# Mutating a nanobody against a DUF1971 domain-containing protein

The target, a DUF1971 domain-containing protein from Sphingomonadaceae: MTVPIAERGPPLPSGARAYRRIGPFGADAIPAGLLRRHDLKEGAWGLLSVLAGSIRFHWDDETGGARLLKTGDTMLIPPCVPHHLERQGSVTIEIAFCAP

The starting nanobody: QGQLVESGGGLVQPGGSLRLSCADAGDNFEDYDYAWYRQAPGKERELVARIDYDDGTDYADFVKGRFTISRDNAKSTLYLQMNSLKPEDTAMYYCARGHFFEPADDYDYWGQGTRVTVSA

The site on the target spans strand residues Tyr19, Arg20, Ile22 and Phe97, helical residues Ala32 to Leu34, and loops bearing Pro31, Arg36, Leu40 and Lys41. It mixes hydrophobic surface with positive charges, and the nanobody meets it with all three binding loops, CDR1 to CDR3.

Numbering is sequential along each chain, and residues belong to the nanobody unless marked as the target's. Structures and effects alike are computed rather than measured, with each effect drawn from a comparison of modelled interfaces. The starting nanobody serves as the current lead.

## Lysine in place of Asp52, asparagine in place of Tyr53

The predicted effect of these CDR2 mutations is negative. Asp52 only grazes target Arg20, while Tyr53 rests against target Arg20 and Ile22. The mutant cannot be placed reliably, so charge repulsion and lost packing are both possible causes.

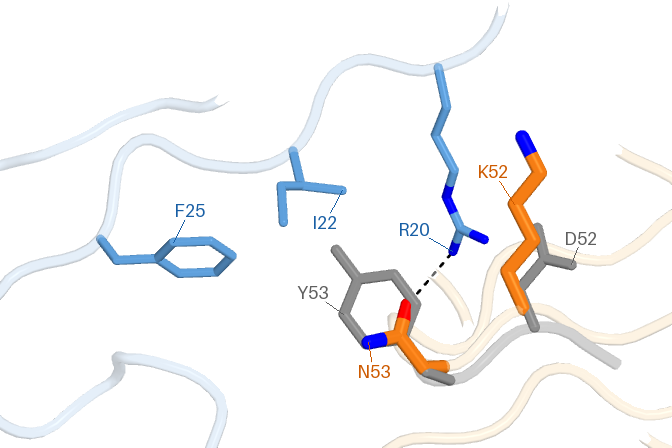
Lysine and asparagine in place of Asp52 and Tyr53, with old side chains gray, new ones orange, and target Arg20, Ile22 and Phe25 blue. Only one of the repeated predictions is pictured each time, with dashes for its possible hydrogen bonds; some don't hold up in repeat predictions, and the text doesn't count them.

## Histidine in place of Tyr53, tyrosine in place of Asp106

This pair has a strongly negative predicted effect. It shrinks the ring lying against target Arg20 and Ile22 and removes a CDR3 charge that pairs with target Lys41. No dependable pose emerges, and the two contributions cannot be separated.

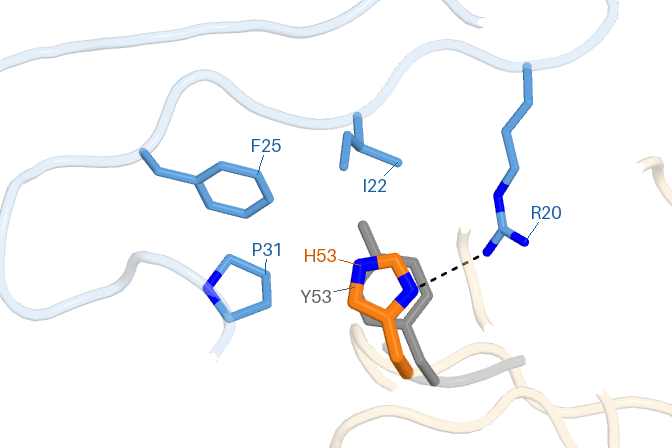
Histidine in place of Tyr53, with target Arg20, Ile22, Phe25 and Pro31.

## Serine in place of Pro103

For this CDR3 mutation, the predicted effect is negative. Pro103 sits against target Tyr19, whereas the serine mutant's placement is uncertain. Proline offers a nonpolar ring and restrains the backbone, and either property may matter.

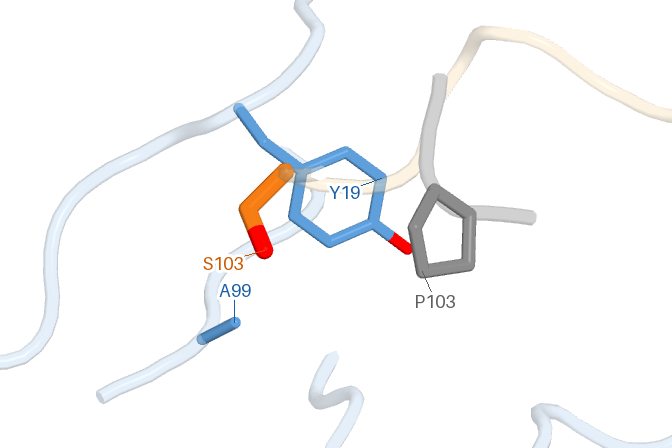
Serine in place of Pro103, overlaid on the current lead's pose, with target Tyr19 and Ala99.

## Aspartate in place of Tyr53

The predicted effect is strongly negative. Aspartate could in principle pair with target Arg20, yet the mutant has no reliable pose. A short, charged group is probably a poor substitute for a ring covering the hydrophobic target Ile22.

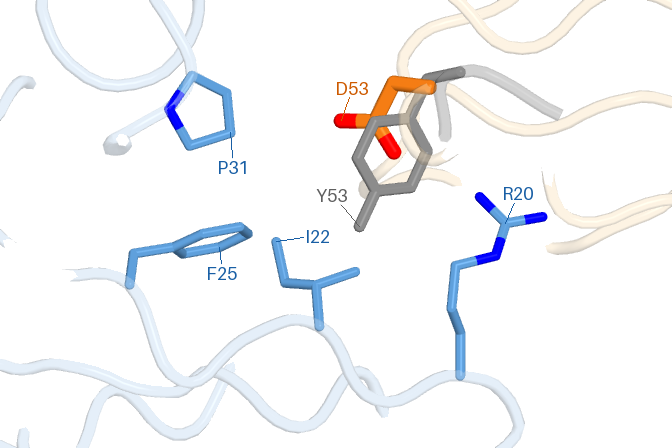
Aspartate in place of Tyr53, with target Arg20, Ile22, Phe25 and Pro31.

## Glutamate in place of Asp52

The predicted effect is positive, and this mutant becomes the current lead. Where aspartate hardly reaches target Arg20, glutamate forms a salt bridge with it. The extra methylene group appears to bring the same negative charge within pairing distance.

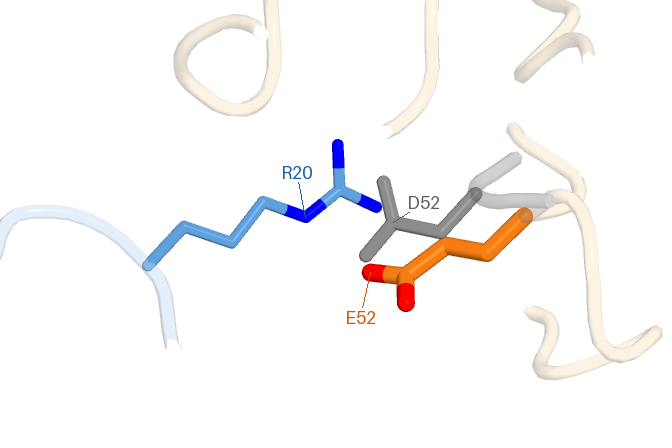
Glutamate in place of Asp52, with target Arg20.

## Isoleucine in place of Tyr53

Isoleucine here has a negative predicted effect. In the current lead, Tyr53 contacts target Ile22; its replacement meets target Pro31 instead. Phe100 exchanges target Pro31 for target Phe97, and Asp106 and Asp108 lose their salt bridges to target Lys41. Hydrophobicity alone seems insufficient at position 53.

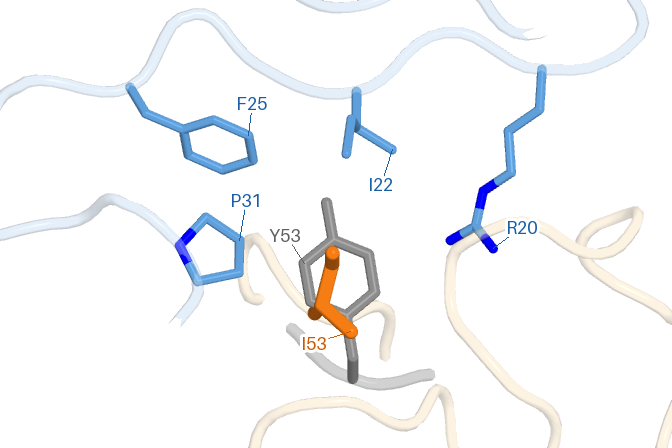
Isoleucine in place of Tyr53, with target Arg20, Ile22, Phe25 and Pro31.

## Asparagine in place of Asp31

This CDR1 mutation gives a large negative predicted effect. Asp31 hydrogen-bonds to the backbone of target Gly33 and forms a salt bridge with target Arg36, while the mutant lacks a trustworthy pose. Because asparagine is similar in size and can still hydrogen-bond, the missing charge is the likely cause.

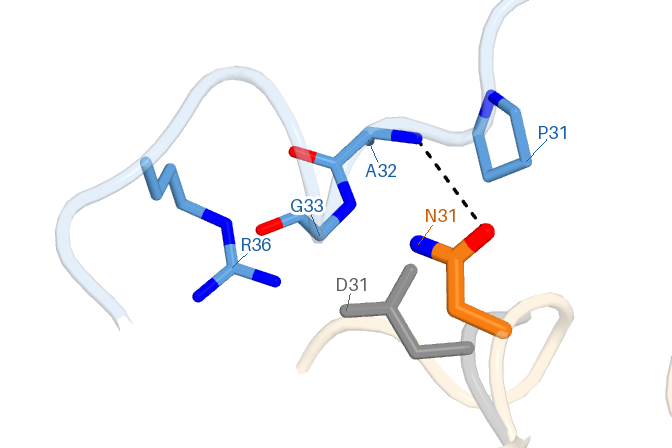
Asparagine in place of Asp31, with target Pro31, Ala32, Gly33 and Arg36.

## Isoleucine in place of Phe101, arginine in place of Ala104

Together these have a positive predicted effect, and both join Glu52 in the current lead. Ile101 keeps the backbone hydrogen bond to target Tyr19 and the packing against target Leu40 and Phe97, but gives up target His38. Ala104 has no lasting contact, whereas Arg104 lies against target Arg20 despite their like charges. Asp106 loses its salt bridge to target Lys41.

Arginines can stack through their flat guanidinium groups, which may offset repulsion, but neither mutation can be credited alone.

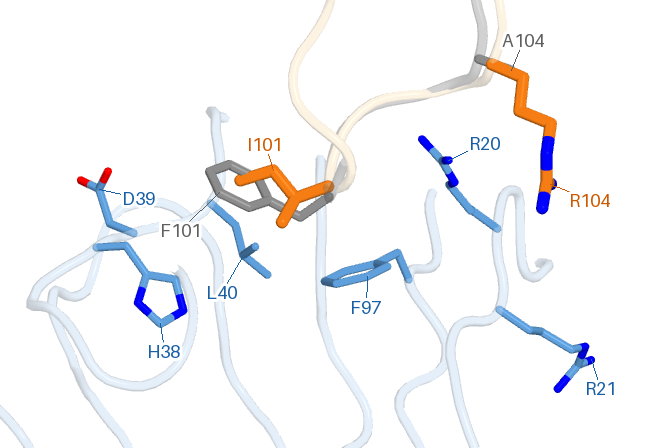
Isoleucine and arginine in place of Phe101 and Ala104, with target Arg20, His38, Leu40 and Phe97.

## Tryptophan in place of Asp33, glutamine in place of Glu102

The predicted effect of this mutant is strongly negative. Asp33 in CDR1 forms a salt bridge with target Arg20, which tryptophan merely brushes. Gln102 still touches target Lys41 and adds target Leu40, but trades a backbone hydrogen bond with target Arg20 for bonds to the backbone of target Asp39 and Lys41.

Arg104 also stops packing against target Arg20, while Ile101 gains target His38 and Asp106 pairs again with target Lys41. The losses around target Arg20 plausibly outweigh these gains.

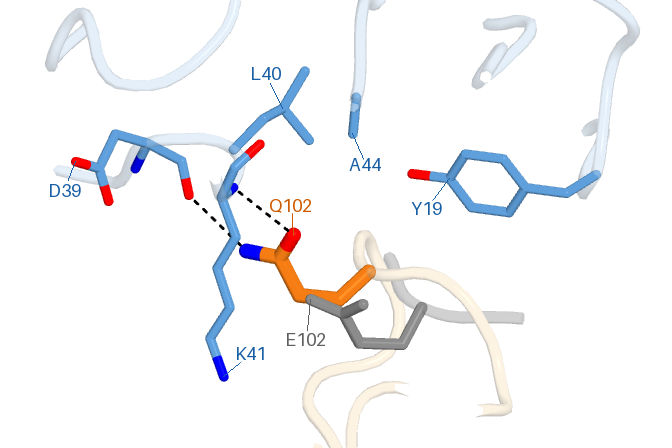
Glutamine in place of Glu102, with target Tyr19, Asp39, Leu40 and Lys41.

## Glutamine in place of Phe100

A large negative effect is predicted. Phe100 nestles among target Ile22, Pro31 and Leu34, with a backbone hydrogen bond to target Arg20. The mutant cannot be positioned with confidence, presumably because a polar amide fills this hydrophobic patch poorly.

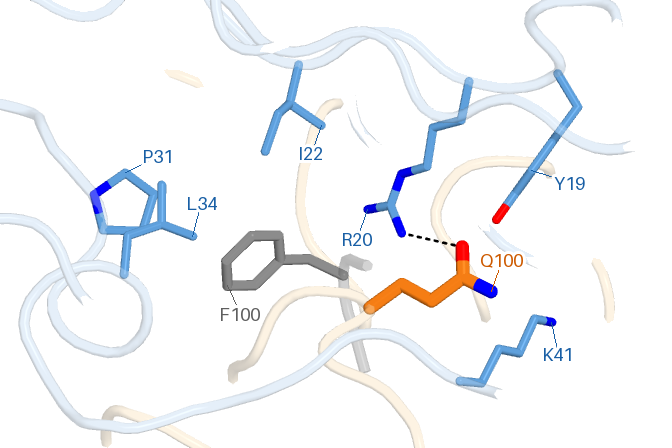
Glutamine in place of Phe100, with target Arg20, Ile22, Pro31 and Leu34.

## Glycine in place of Asp55

This CDR2 mutation has a positive predicted effect and is carried into the current lead. Neither residue touches the target consistently, so contacts do not explain the result. Glycine may ease the loop's turn, though that is conjecture.

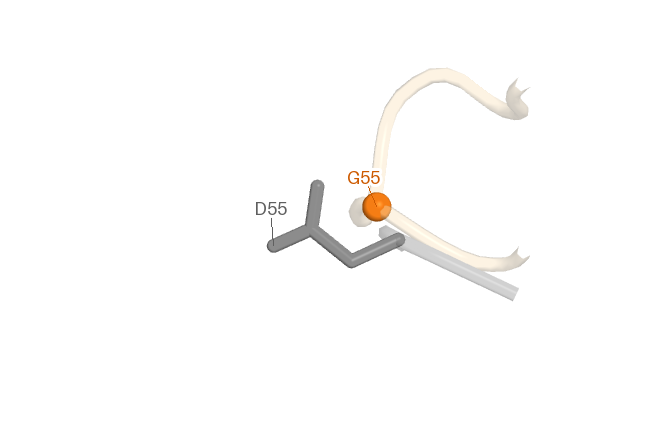
Glycine in place of Asp55, with no target residue near enough to draw.

## Arginine in place of Glu52, aspartate in place of Glu102

Here the predicted effect is strongly negative. The salt bridge from position 52 to target Arg20 gives way to neighbouring positive charges. Asp102 still touches target Lys41 and hydrogen-bonds to target Tyr19, but loses the backbone bond to target Arg20.

The pose shifts, parting Phe100 from target Gly33 and Arg104 from target Arg20. Repulsion would fit the earlier Lys52 mutant too, although both carry a second mutation.

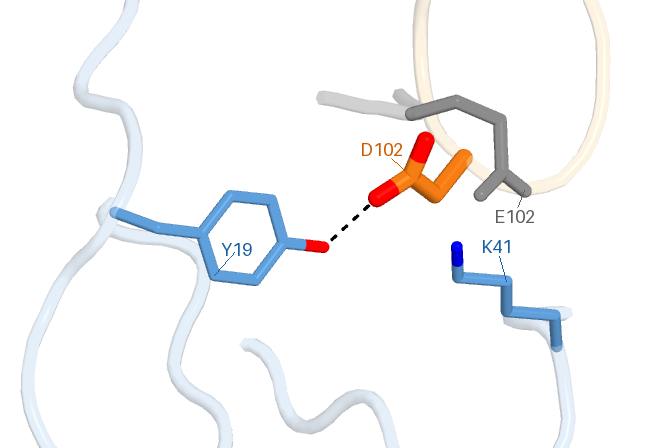
Aspartate in place of Glu102, with target Tyr19 and Lys41.

## Serine in place of Pro103, alongside Arg104

Made in the current lead, this mutation has a strongly negative predicted effect. It again removes the ring touching target Tyr19 and leaves no credible pose. The preference for proline thus holds in two backgrounds.

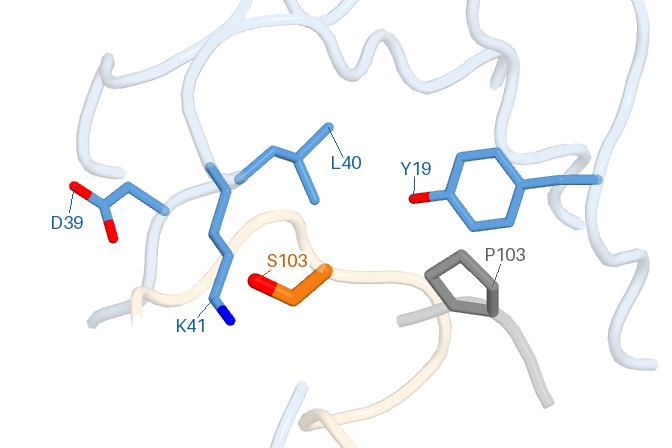
Serine in place of Pro103, overlaid on the current lead's pose, with target Tyr19, Asp39, Leu40 and Lys41.

## Methionine in place of Pro103

The predicted effect is large and negative. The nanobody adopts a different pose, with Met103 against target Gly33, Leu34 and His38 instead of target Tyr19. Since both polar and nonpolar replacements fare poorly, proline's shape or rigidity is probably what counts.

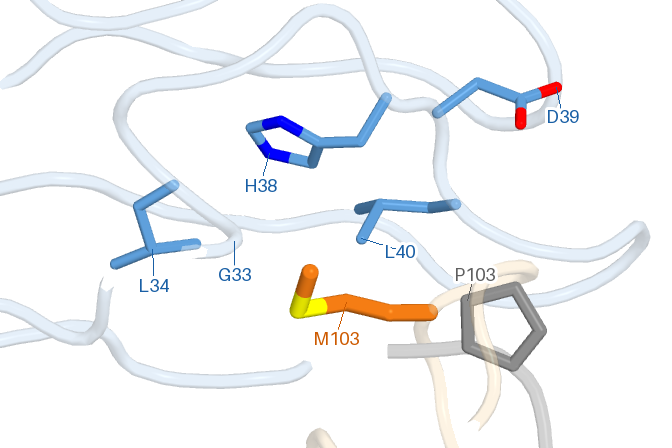
Methionine in place of Pro103, with the current lead overlaid on the new pose beside target Gly33, Leu34 and His38.

## Tyrosine in place of Glu102

The predicted effect is about neutral, so the current lead stands. Like glutamate, tyrosine touches target Lys41 and makes a backbone hydrogen bond to target Arg20, which may explain the tolerance. Elsewhere, Asp106 regains its salt bridge to target Lys41, and Phe100 loses contact with target Gly33.

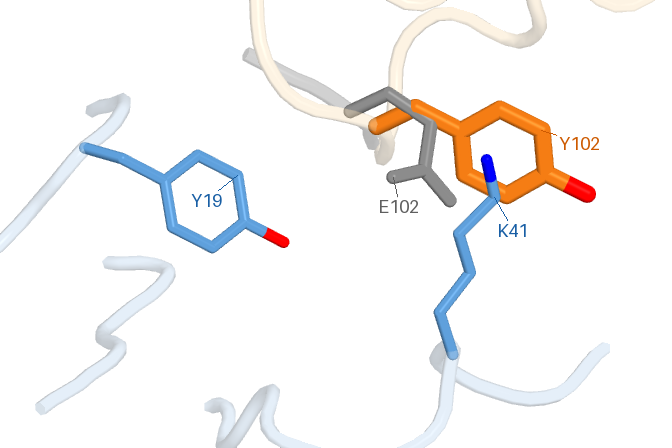
Tyrosine in place of Glu102, with target Tyr19 and Lys41.

## Phenylalanine in place of Ile101, glycine in place of Glu102

This pair makes little predicted difference and is not kept. Phe101 retains isoleucine's contacts and adds target His38. Gly102 loses the packing against target Lys41 but preserves the backbone bond to target Arg20. The backbone may matter more than the side chain at 102, though the two mutations could offset each other.

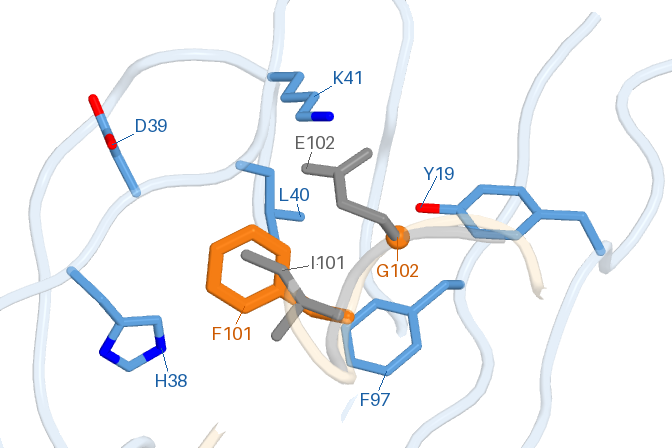
Phenylalanine and glycine in place of Ile101 and Glu102, with target Tyr19, His38, Leu40, Lys41 and Phe97.

## The resulting design and the target's preferences

The highest-ranked sequence: QGQLVESGGGLVQPGGSLRLSCADAGDNFEDYDYAWYRQAPGKERELVARIEYDGGTDYADFVKGRFTISRDNAKSTLYLQMNSLKPEDTAMYYCARGHFIEPRDDYDYWGQGTRVTVSA

It carries Glu52, Gly55, Ile101 and Arg104. Their combined predicted effect relative to the start is strongly positive, and the interface is modelled with moderate confidence.

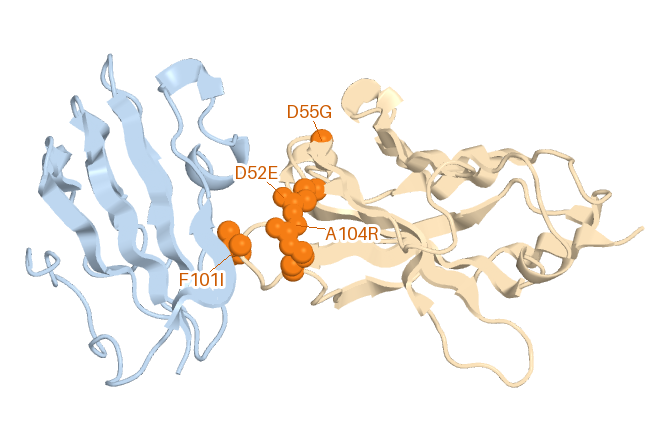
The whole complex, with the target pale blue, the nanobody pale orange and the mutated side chains as orange spheres.

The predictions favor acidic side chains facing the target's arginines: Asp31 at target Arg36, joined by Glu30 in the final model, and Asp33 and the longer Glu52 at target Arg20. They also favor aromatic Tyr53 and Phe100 over target Ile22 and Pro31, a hydrophobic isoleucine or phenylalanine at 101 against target Leu40 and Phe97, and Pro103 against target Tyr19.

Positions 100 to 102 make backbone hydrogen bonds to the target strand, and the tolerated mutants at 102 both keep that position's bond. Gly55 is favored without a steady contact, while Arg104 is favored as part of a pair.

The predictions argue against neutralizing Asp31, removing the aromatic rings at 53 or 100, or replacing Pro103. Less certainly, since the evidence comes from double mutants, they also argue against positive charge at 52 and a bulky neutral residue at 33.